# Side-chain substitutions in a minibinder against a thioredoxin family protein

A loop cysteine, the first of a CxxC motif, is the most distinctive residue of the site considered here, on a thioredoxin family protein from Anaerolinea thermolimosa. The sequence shown may be one domain of that protein, and the binder is a 77-residue minibinder.

Target sequence: MNVKILGSGCASCKSMYNDVTRIVARNGWEVEVEYIQDLEKILAYGVMATPVLVVDEKVAMLGRRGSSKIERVLREAIKMQIS

Starting design: GPFPYEYFKNLKVRRAYRMRAKKGNEIYVLELEDGRWVVALFSKDGKLLSSAYFDAEEMRPLLENNKDKLEPIEVEQ

Folding the sequences together gives this model.
């Protein structure tokens, strides 16, 4: 599973990245996590704003949300990938 | 390429920038008079591929990270 955070580098974007990395580590998931700040790459996802959570090249979350929501999204994506 | 006025004609643009993207594509970065920013990716053929709005706080690090690639351009409205 590949996880990307699309972010400008603002506080909300960094907070999402930190939440994701903490959640992945806490659960022992083998997940590649990448923080994307390249403007062309961000625009290629067709999103209207940042931060954005992208899981296996699909937009999974727009805007910063609580860590429990982030965890649920990541768990569901891992479950779907295994199946 | 020339500034794509038809796509942004209803925006009050304070300053504008352009940067080169892959495959001859271009990115336009527009500061609006209300303090928001618009960033738009165009194909080399002038077609709008993607756009997004950013507030000033979101845009500041993007400007810093791309400062050397941004070319100021003249915009008349």
């Amino acid at each position: 599973m590949n996880v990307k955070i699309l972010g400008s580098g603002c506080a909300s974007c960094k907070s999402m990245y930190n939440d994701v990395t903490r959640i992945v580590a806490r659960n022992g998931w083998e997940v590649e996590v990448e923080y994307i700040q390249d403007l062309e790459k961000i625009l290629a996802y067709g999103v209207m704003a940042t931060p954005v959570l992208v899981v296996d090249e699909k937009v999974a979350m727009l805007g910063r949300r609580g860590s429990s929501k982030i965890e649920r999204v990541l768990r569901e994506a891992i479950k779907m990938q295994i199946s | 390429g020339p500034f794509p006025y038809e796509y942004f004609k209803n925006l009050k643009v304070r300053r504008a920038y352009r940067m080169r993207a892959k495959k001859g594509n271009e990115i336009y970065v527009l500061e609006l008079e209300d303090g928001r920013w618009v960033v738009a990716l165009f194909s080399k053929d002038g077609k709008l591929l993607s756009s997004a709005y950013f507030d000033a706080e979101e845009m500041r690090p993007l400007l810093e990270n791309n400062k050397d690639k941004l070319e100021p351009i003249e915009v008349e409205q």

All structures and outcomes are computed predictions of the interface, and none has been tested by experiment. Each candidate is made from, and compared with, the working design, meaning the best design so far.

## 1. Y53→V and F54→N

Binder Y53 and F54 lie in strand 4, and their contacts are unknown because the starting design cannot be placed reliably on the target. With both replaced, the modelled interface deteriorates. The placement remains uncertain, so no contacts explain the result, and both aromatic residues stay.

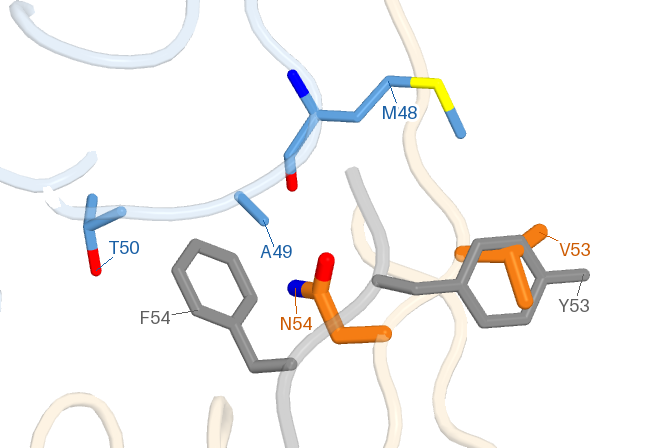
Y53→V and F54→N are shown with target M48, A49 and T50, with old side chains gray, new ones orange and target residues blue. Throughout, dashed lines are the polar contacts of just the one model drawn; the text follows the consensus of the predictions, so the two can differ.

## 2. N25→R

Binder N25, in strand 2 and likewise without assignable contacts, becomes a long, positively charged arginine. The modelled interface is essentially unchanged. The binder still finds no dependable position, and the substitution is dropped.

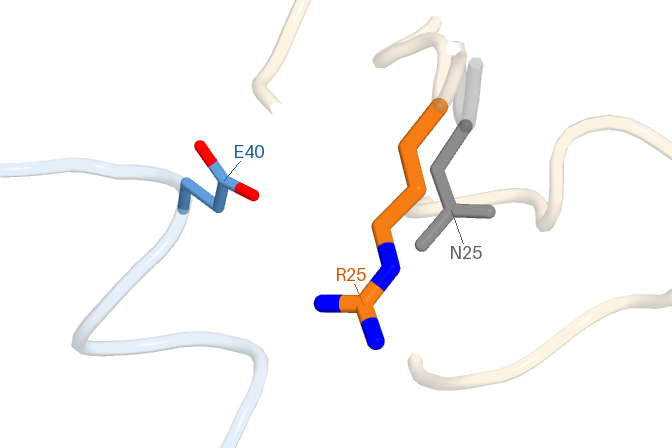
N25→R is shown with target E40.

## 3. I27→V

This substitution trims one carbon from binder I27 in strand 2, whose target partners are also undefined. The modelled interface stays about level. Docking remains unresolved, and the starting sequence continues as the working design.

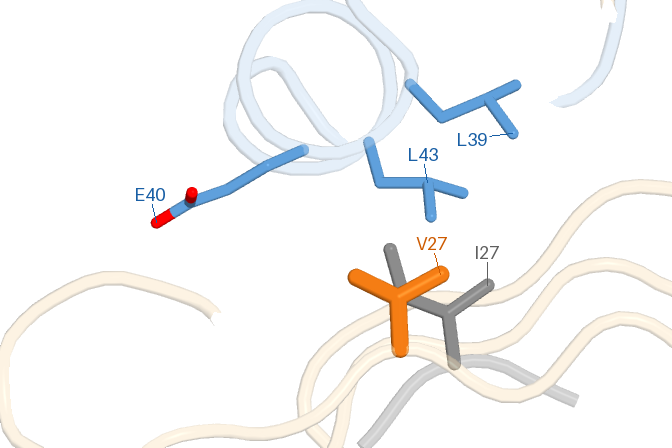
I27→V appears with target L39, E40 and L43.

## 4. V39→A

Binder V39 in strand 3, with no reliable contacts, loses both methyl branches. The modelled interface improves, and this candidate becomes the working design. Binder A39 rests against target L39 and L43, two leucines a helical turn apart. The smaller side chain probably makes room for them against the binder's sheet.

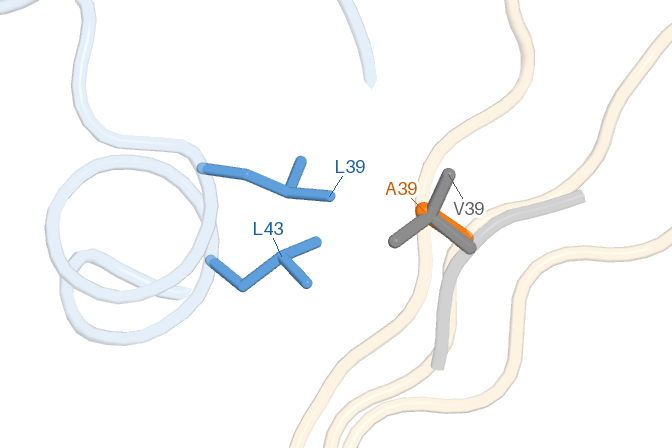
Binder V39→A is drawn with target L39 and L43.

## 5. N66→M

In helix 1, binder N66, which only grazes target L39, becomes methionine. There is little change in the modelled interface, so N66 stays. Binder M66 and F54 both pack against target L39, while binder L62 loses its contact with that leucine. Nonpolar packing may be redistributed with little net gain.

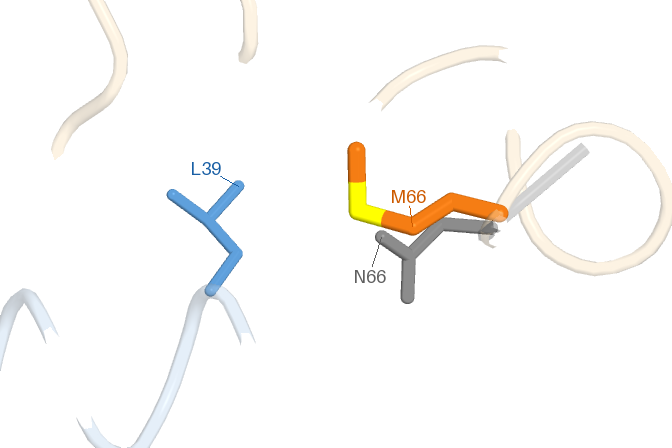
N66→M is shown beside target L39.

## 6. S51→Y

Tyrosine replaces binder S51, a strand 4 residue in faint contact with target L43, V47 and M48. The modelled interface neither improves nor deteriorates. Y51 merely brushes target L43 and V47, suggesting that the ring adds little buried surface, and it is not kept.

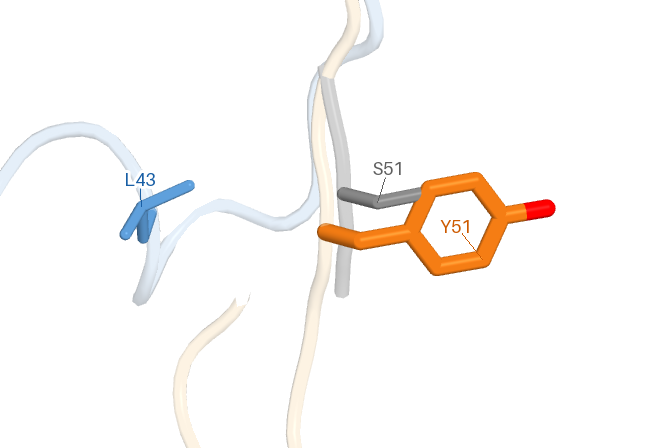
S51→Y is drawn with target L43.

## 7. N65→Y

Binder N65 in helix 1 just reaches target Q37. With tyrosine in its place, the modelled interface improves, and the substitution is carried forward. Y65 lies against target Q37 and D38, while binder L62 shifts from target L39 to Q37. The broad ring plausibly covers this polar loop better than the short amide can, since polar residues also offer surface for packing.

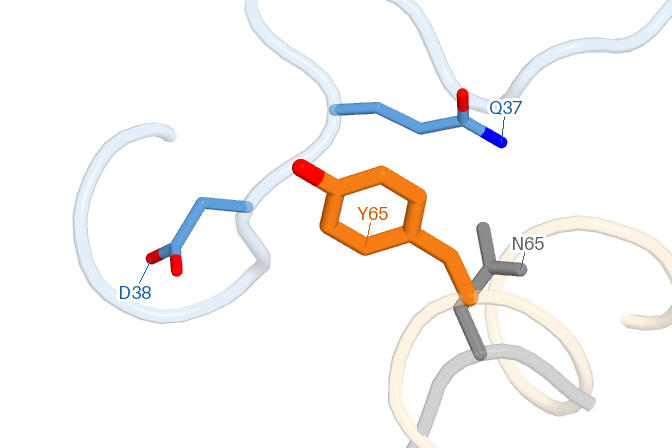
N65→Y appears with target Q37 and D38.

## 8. S51→M

Binder S51, still at the fringe of target L43, V47 and M48, now becomes a flexible methionine. The modelled interface holds steady, and serine remains. M51 only skims target V47 and M48. As neither large side chain packs firmly, the position seems poorly placed to reach the target.

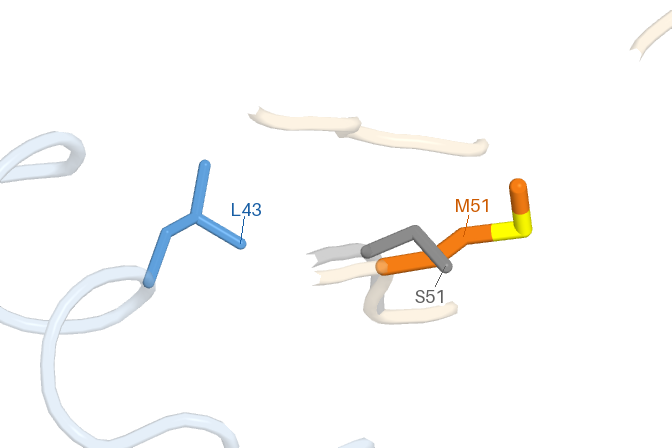
S51→M is shown with target L43.

## 9. E58→Y and Y65→T

Two residues in the binder's helix 1 change: E58, which contacts target C10 and has a backbone hydrogen bond to S8, and Y65, which covers target Q37 and D38. The modelled interface deteriorates sharply, and both substitutions are discarded.

Y58 keeps the hydrogen bond and packs against target G7, S8, C13, A49 and T50. T65, however, makes no lasting contact, and the backbone hydrogen bond between binder Y53 and target M48 disappears. Losing the ring at 65 may outweigh the new packing, or Y58 may crowd the site, and this pair cannot distinguish the two.

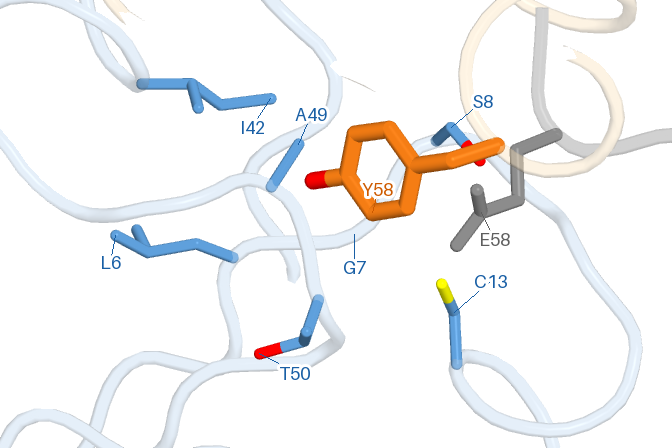
E58→Y is drawn with target L6, G7, S8, C13, I42, A49 and T50.

## 10. I27→T

Binder I27, now packed against target L39, E40 and L43, becomes the smaller, more polar threonine. The modelled interface deteriorates, so isoleucine is retained. T27 scarcely reaches those three residues. Binder K22 also loses its packing and backbone hydrogen bond with target E40, and binder Y53 its backbone bond with target M48. A hydroxyl is probably a poor replacement for hydrocarbon beside the two leucines.

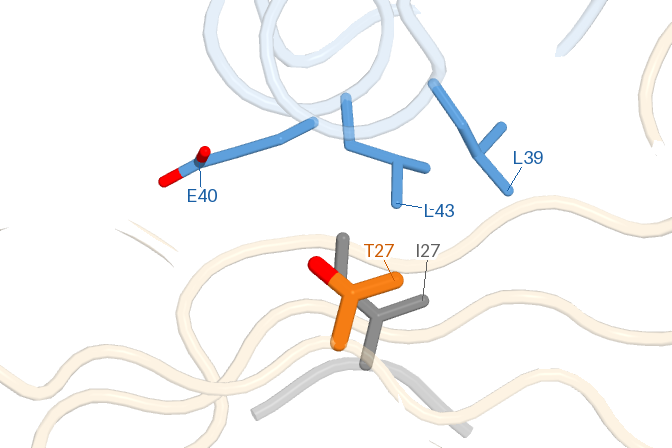
I27→T appears with target L39, E40 and L43.

## 11. P61→F

Phenylalanine replaces binder P61 in helix 1, which sits against target S8 and G9 and has a backbone hydrogen bond to Q37. The modelled interface improves, and F61 enters the working design.

The ring covers target G9 and C10. Binder E58 gains packing with target S8 and a hydrogen bond to T50, while binder L62 leaves target Q37. The benefit may come from this resettling of the helix against the cysteine loop more than from the ring itself.

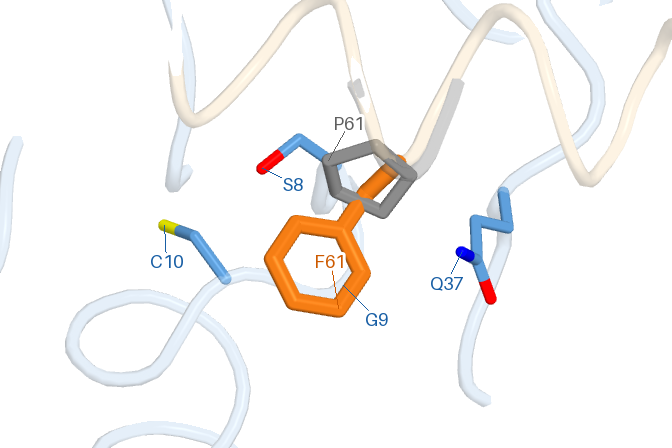
P61→F is shown with target S8, G9, C10 and Q37.

## 12. I27→V and N66→H

Before these substitutions, binder I27 contacts target L39, E40 and L43, and binder N66 hydrogen bonds to the backbone of target Q37 and L39. With the pair, the modelled interface improves, and both are adopted.

V27 keeps target E40 and L43, while H66 packs against target D38 and L39 and retains the bond to the L39 backbone. Binder S50 and L62 gain contact with target L43 and L39 respectively, although binder K69 loses a salt bridge to target D38. Histidine may help by combining packing with hydrogen bonding. I27→V alone is neutral in candidate 3, but that design lacks a reliable position, so the credit cannot be divided.

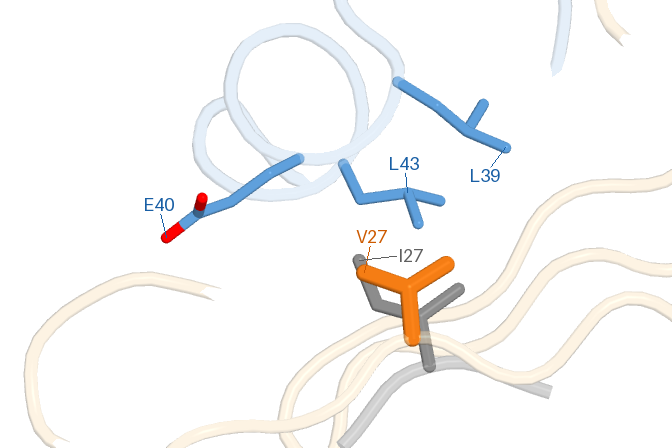
I27→V is drawn with target L39, E40 and L43.

## 13. E58→S and L62→R

In helix 1, binder E58 touches target S8 and C10 and hydrogen bonds to T50, while binder L62 lies against target S8 and L39. When both are replaced, the modelled interface deteriorates severely, and neither change is kept.

S58 makes only marginal contact with target S8 and T50. R62 packs against S8 and takes over the bond to T50, but leaves target L39. Binder V27, Y53 and Y65 lose their respective interactions with target L43, M48 and D38, and binder K22 approaches the like charge of target K41. Such scattered losses suggest that the binder shifts, perhaps because a charge replaces a sheltered leucine, though the shortening at 58 could contribute.

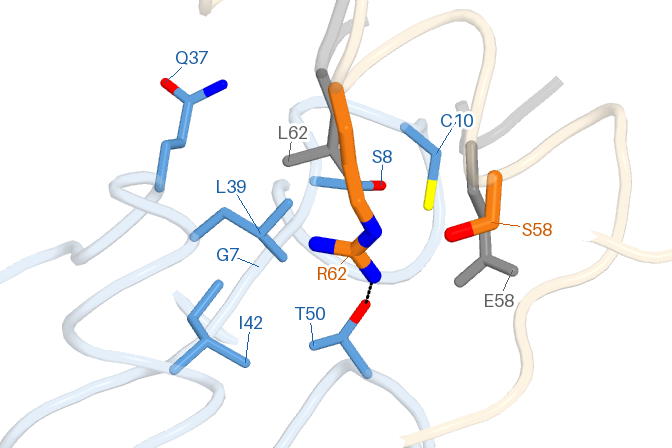
E58→S and L62→R appear with target G7, S8, C10, Q37, L39, I42 and T50.

## 14. E26→A and A52→I

Binder E26 in strand 2 has no persistent target contact, and binder A52 in strand 4 touches only target M48. The modelled interface improves with the two substitutions, and both pass into the working design.

I52 spans target L43, V47, M48 and A49, while A26 still has no steady partner. The hydrogen bonds from binder Y53 to target M48 and from binder E58 to target T50 are lost. Fuller coverage of the hydrophobic patch is the likeliest explanation, although removing the charge at 26 may also matter.

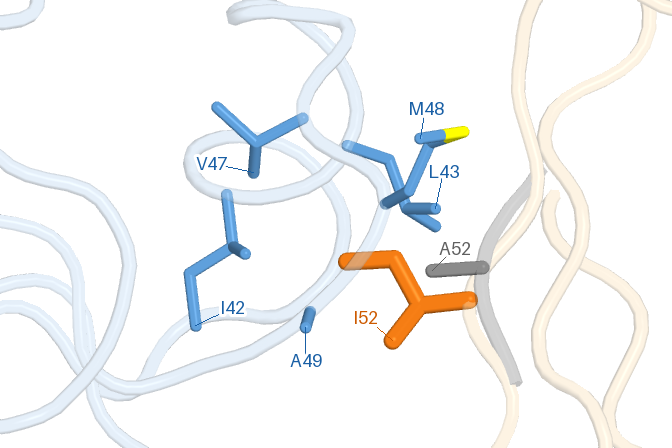
A52→I is shown with target I42, L43, V47, M48 and A49.

## 15. L41→F and I52→M

Binder L41 in strand 3 rests on target L43, and binder I52 covers target L43, V47, M48 and A49. Exchanging both leaves the modelled interface much as it was, and the working design stands. F41 reaches target E40, L43 and A44, while M52 meets target I42, V47, M48, A49 and T50. These surfaces may already be adequately covered, so that a wider reach adds little.

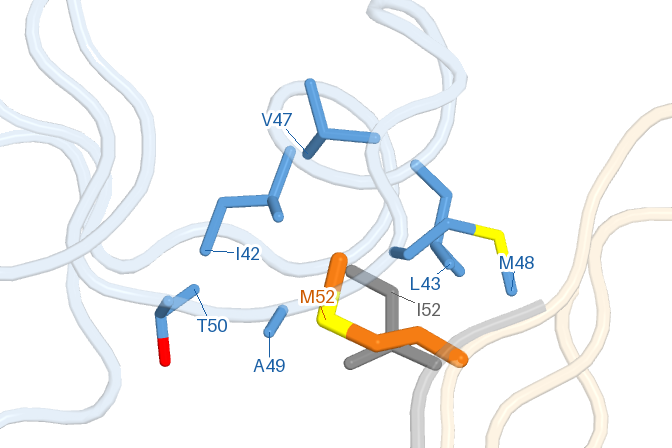
I52→M is drawn with target I42, L43, V47, M48, A49 and T50.

## 16. Y65→N

Binder Y65, lying over target Q37 and D38, reverts to asparagine. The modelled interface deteriorates greatly, and tyrosine stays. N65 hardly reaches Q37, and a new contact between binder V27 and target L39 does not compensate. This single substitution isolates the value of Y65 and supports the inference that its loss harms candidate 9.

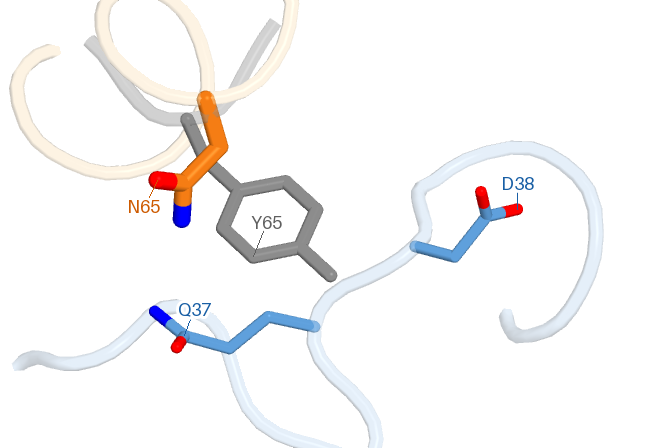
Y65→N appears with target Q37 and D38.

## 17. F61→L

Leucine replaces binder F61, which covers target G9 and C10. No appreciable change follows in the modelled interface, and F61 is retained. L61 contacts the same two residues, although binder K22 loses its packing against target E40. An aliphatic side chain apparently serves as well as a ring here.

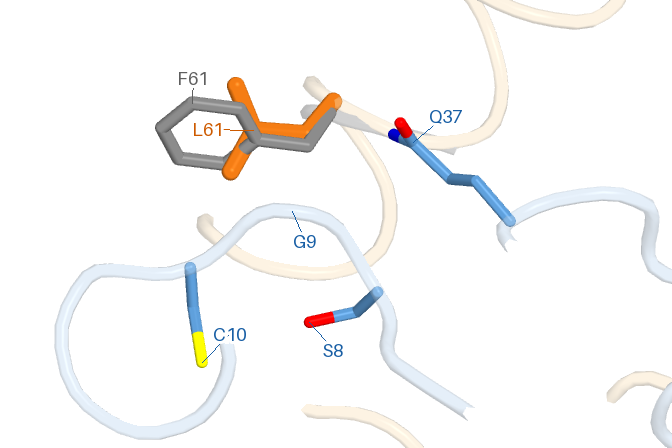
F61→L is shown with target S8, G9, C10 and Q37.

## 18. F61→P

Binder F61, still against target G9 and C10, returns to proline. The modelled interface remains comparable, leaving the working design unaltered. P61 recovers its packing with target S8 and G9 and its backbone hydrogen bond to Q37, while binder E58 loses contact with S8. The advantage of phenylalanine in candidate 11 thus seems to depend on context, and the substitutions adopted since may make it dispensable.

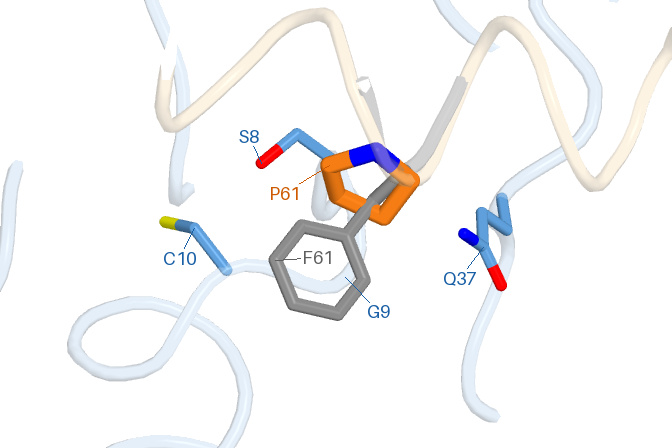
F61→P is drawn with target S8, G9, C10 and Q37.

## The final design

The best design overall is candidate 14, which carries E26→A, I27→V, V39→A, A52→I, P61→F, N65→Y and N66→H. Its modelled interface is far better than that of the starting design and is predicted with confidence.

Final sequence: GPFPYEYFKNLKVRRAYRMRAKKGNAVYVLELEDGRWVAALFSKDGKLLSSIYFDAEEMRFLLEYHKDKLEPIEVEQ

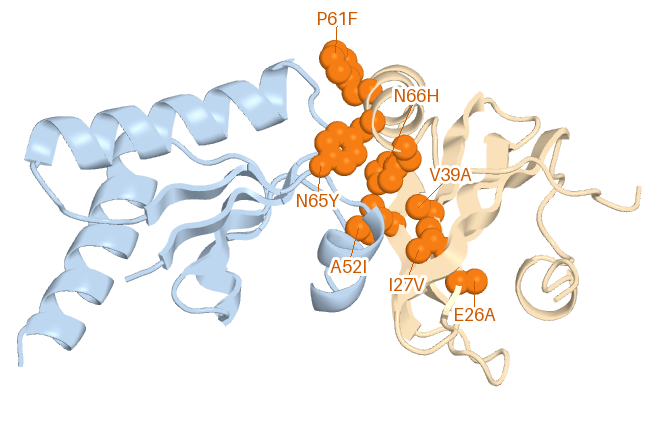
The final complex shows the target in pale blue and the binder in pale orange, with side chains that differ from the start as orange spheres.

## What this target wants from a binder

The predictions favor a nonpolar sheet face fitted around target L39 and L43, with a small alanine at binder position 39, isoleucine or valine at 27, and a larger hydrophobic residue at 41. Isoleucine or methionine at 52 covers target V47 to A49, although each is tested only alongside another substitution. Hydrogen bonds from the binder K22 backbone to target E40, and from binder S50 to the target L43 backbone, border this face.

On the binder's helix, the clearest predicted preference is tyrosine at 65, over target Q37 and D38. Binder L62 joins F54 of the sheet against target S8 and L39, binder H66 bonds to the target L39 backbone, and binder K69 again forms a salt bridge with target D38 in the final model. Binder E58 and F61 meet the cysteine loop, where position 61 also accepts leucine or proline in the final background.

The predictions disfavor short polar residues at binder position 65, threonine at 27, serine at 58 combined with arginine at 62 and, in the starting design, the joint loss of the rings at 53 and 54. Extra bulk at 51, which only skims the target, brings no predicted benefit.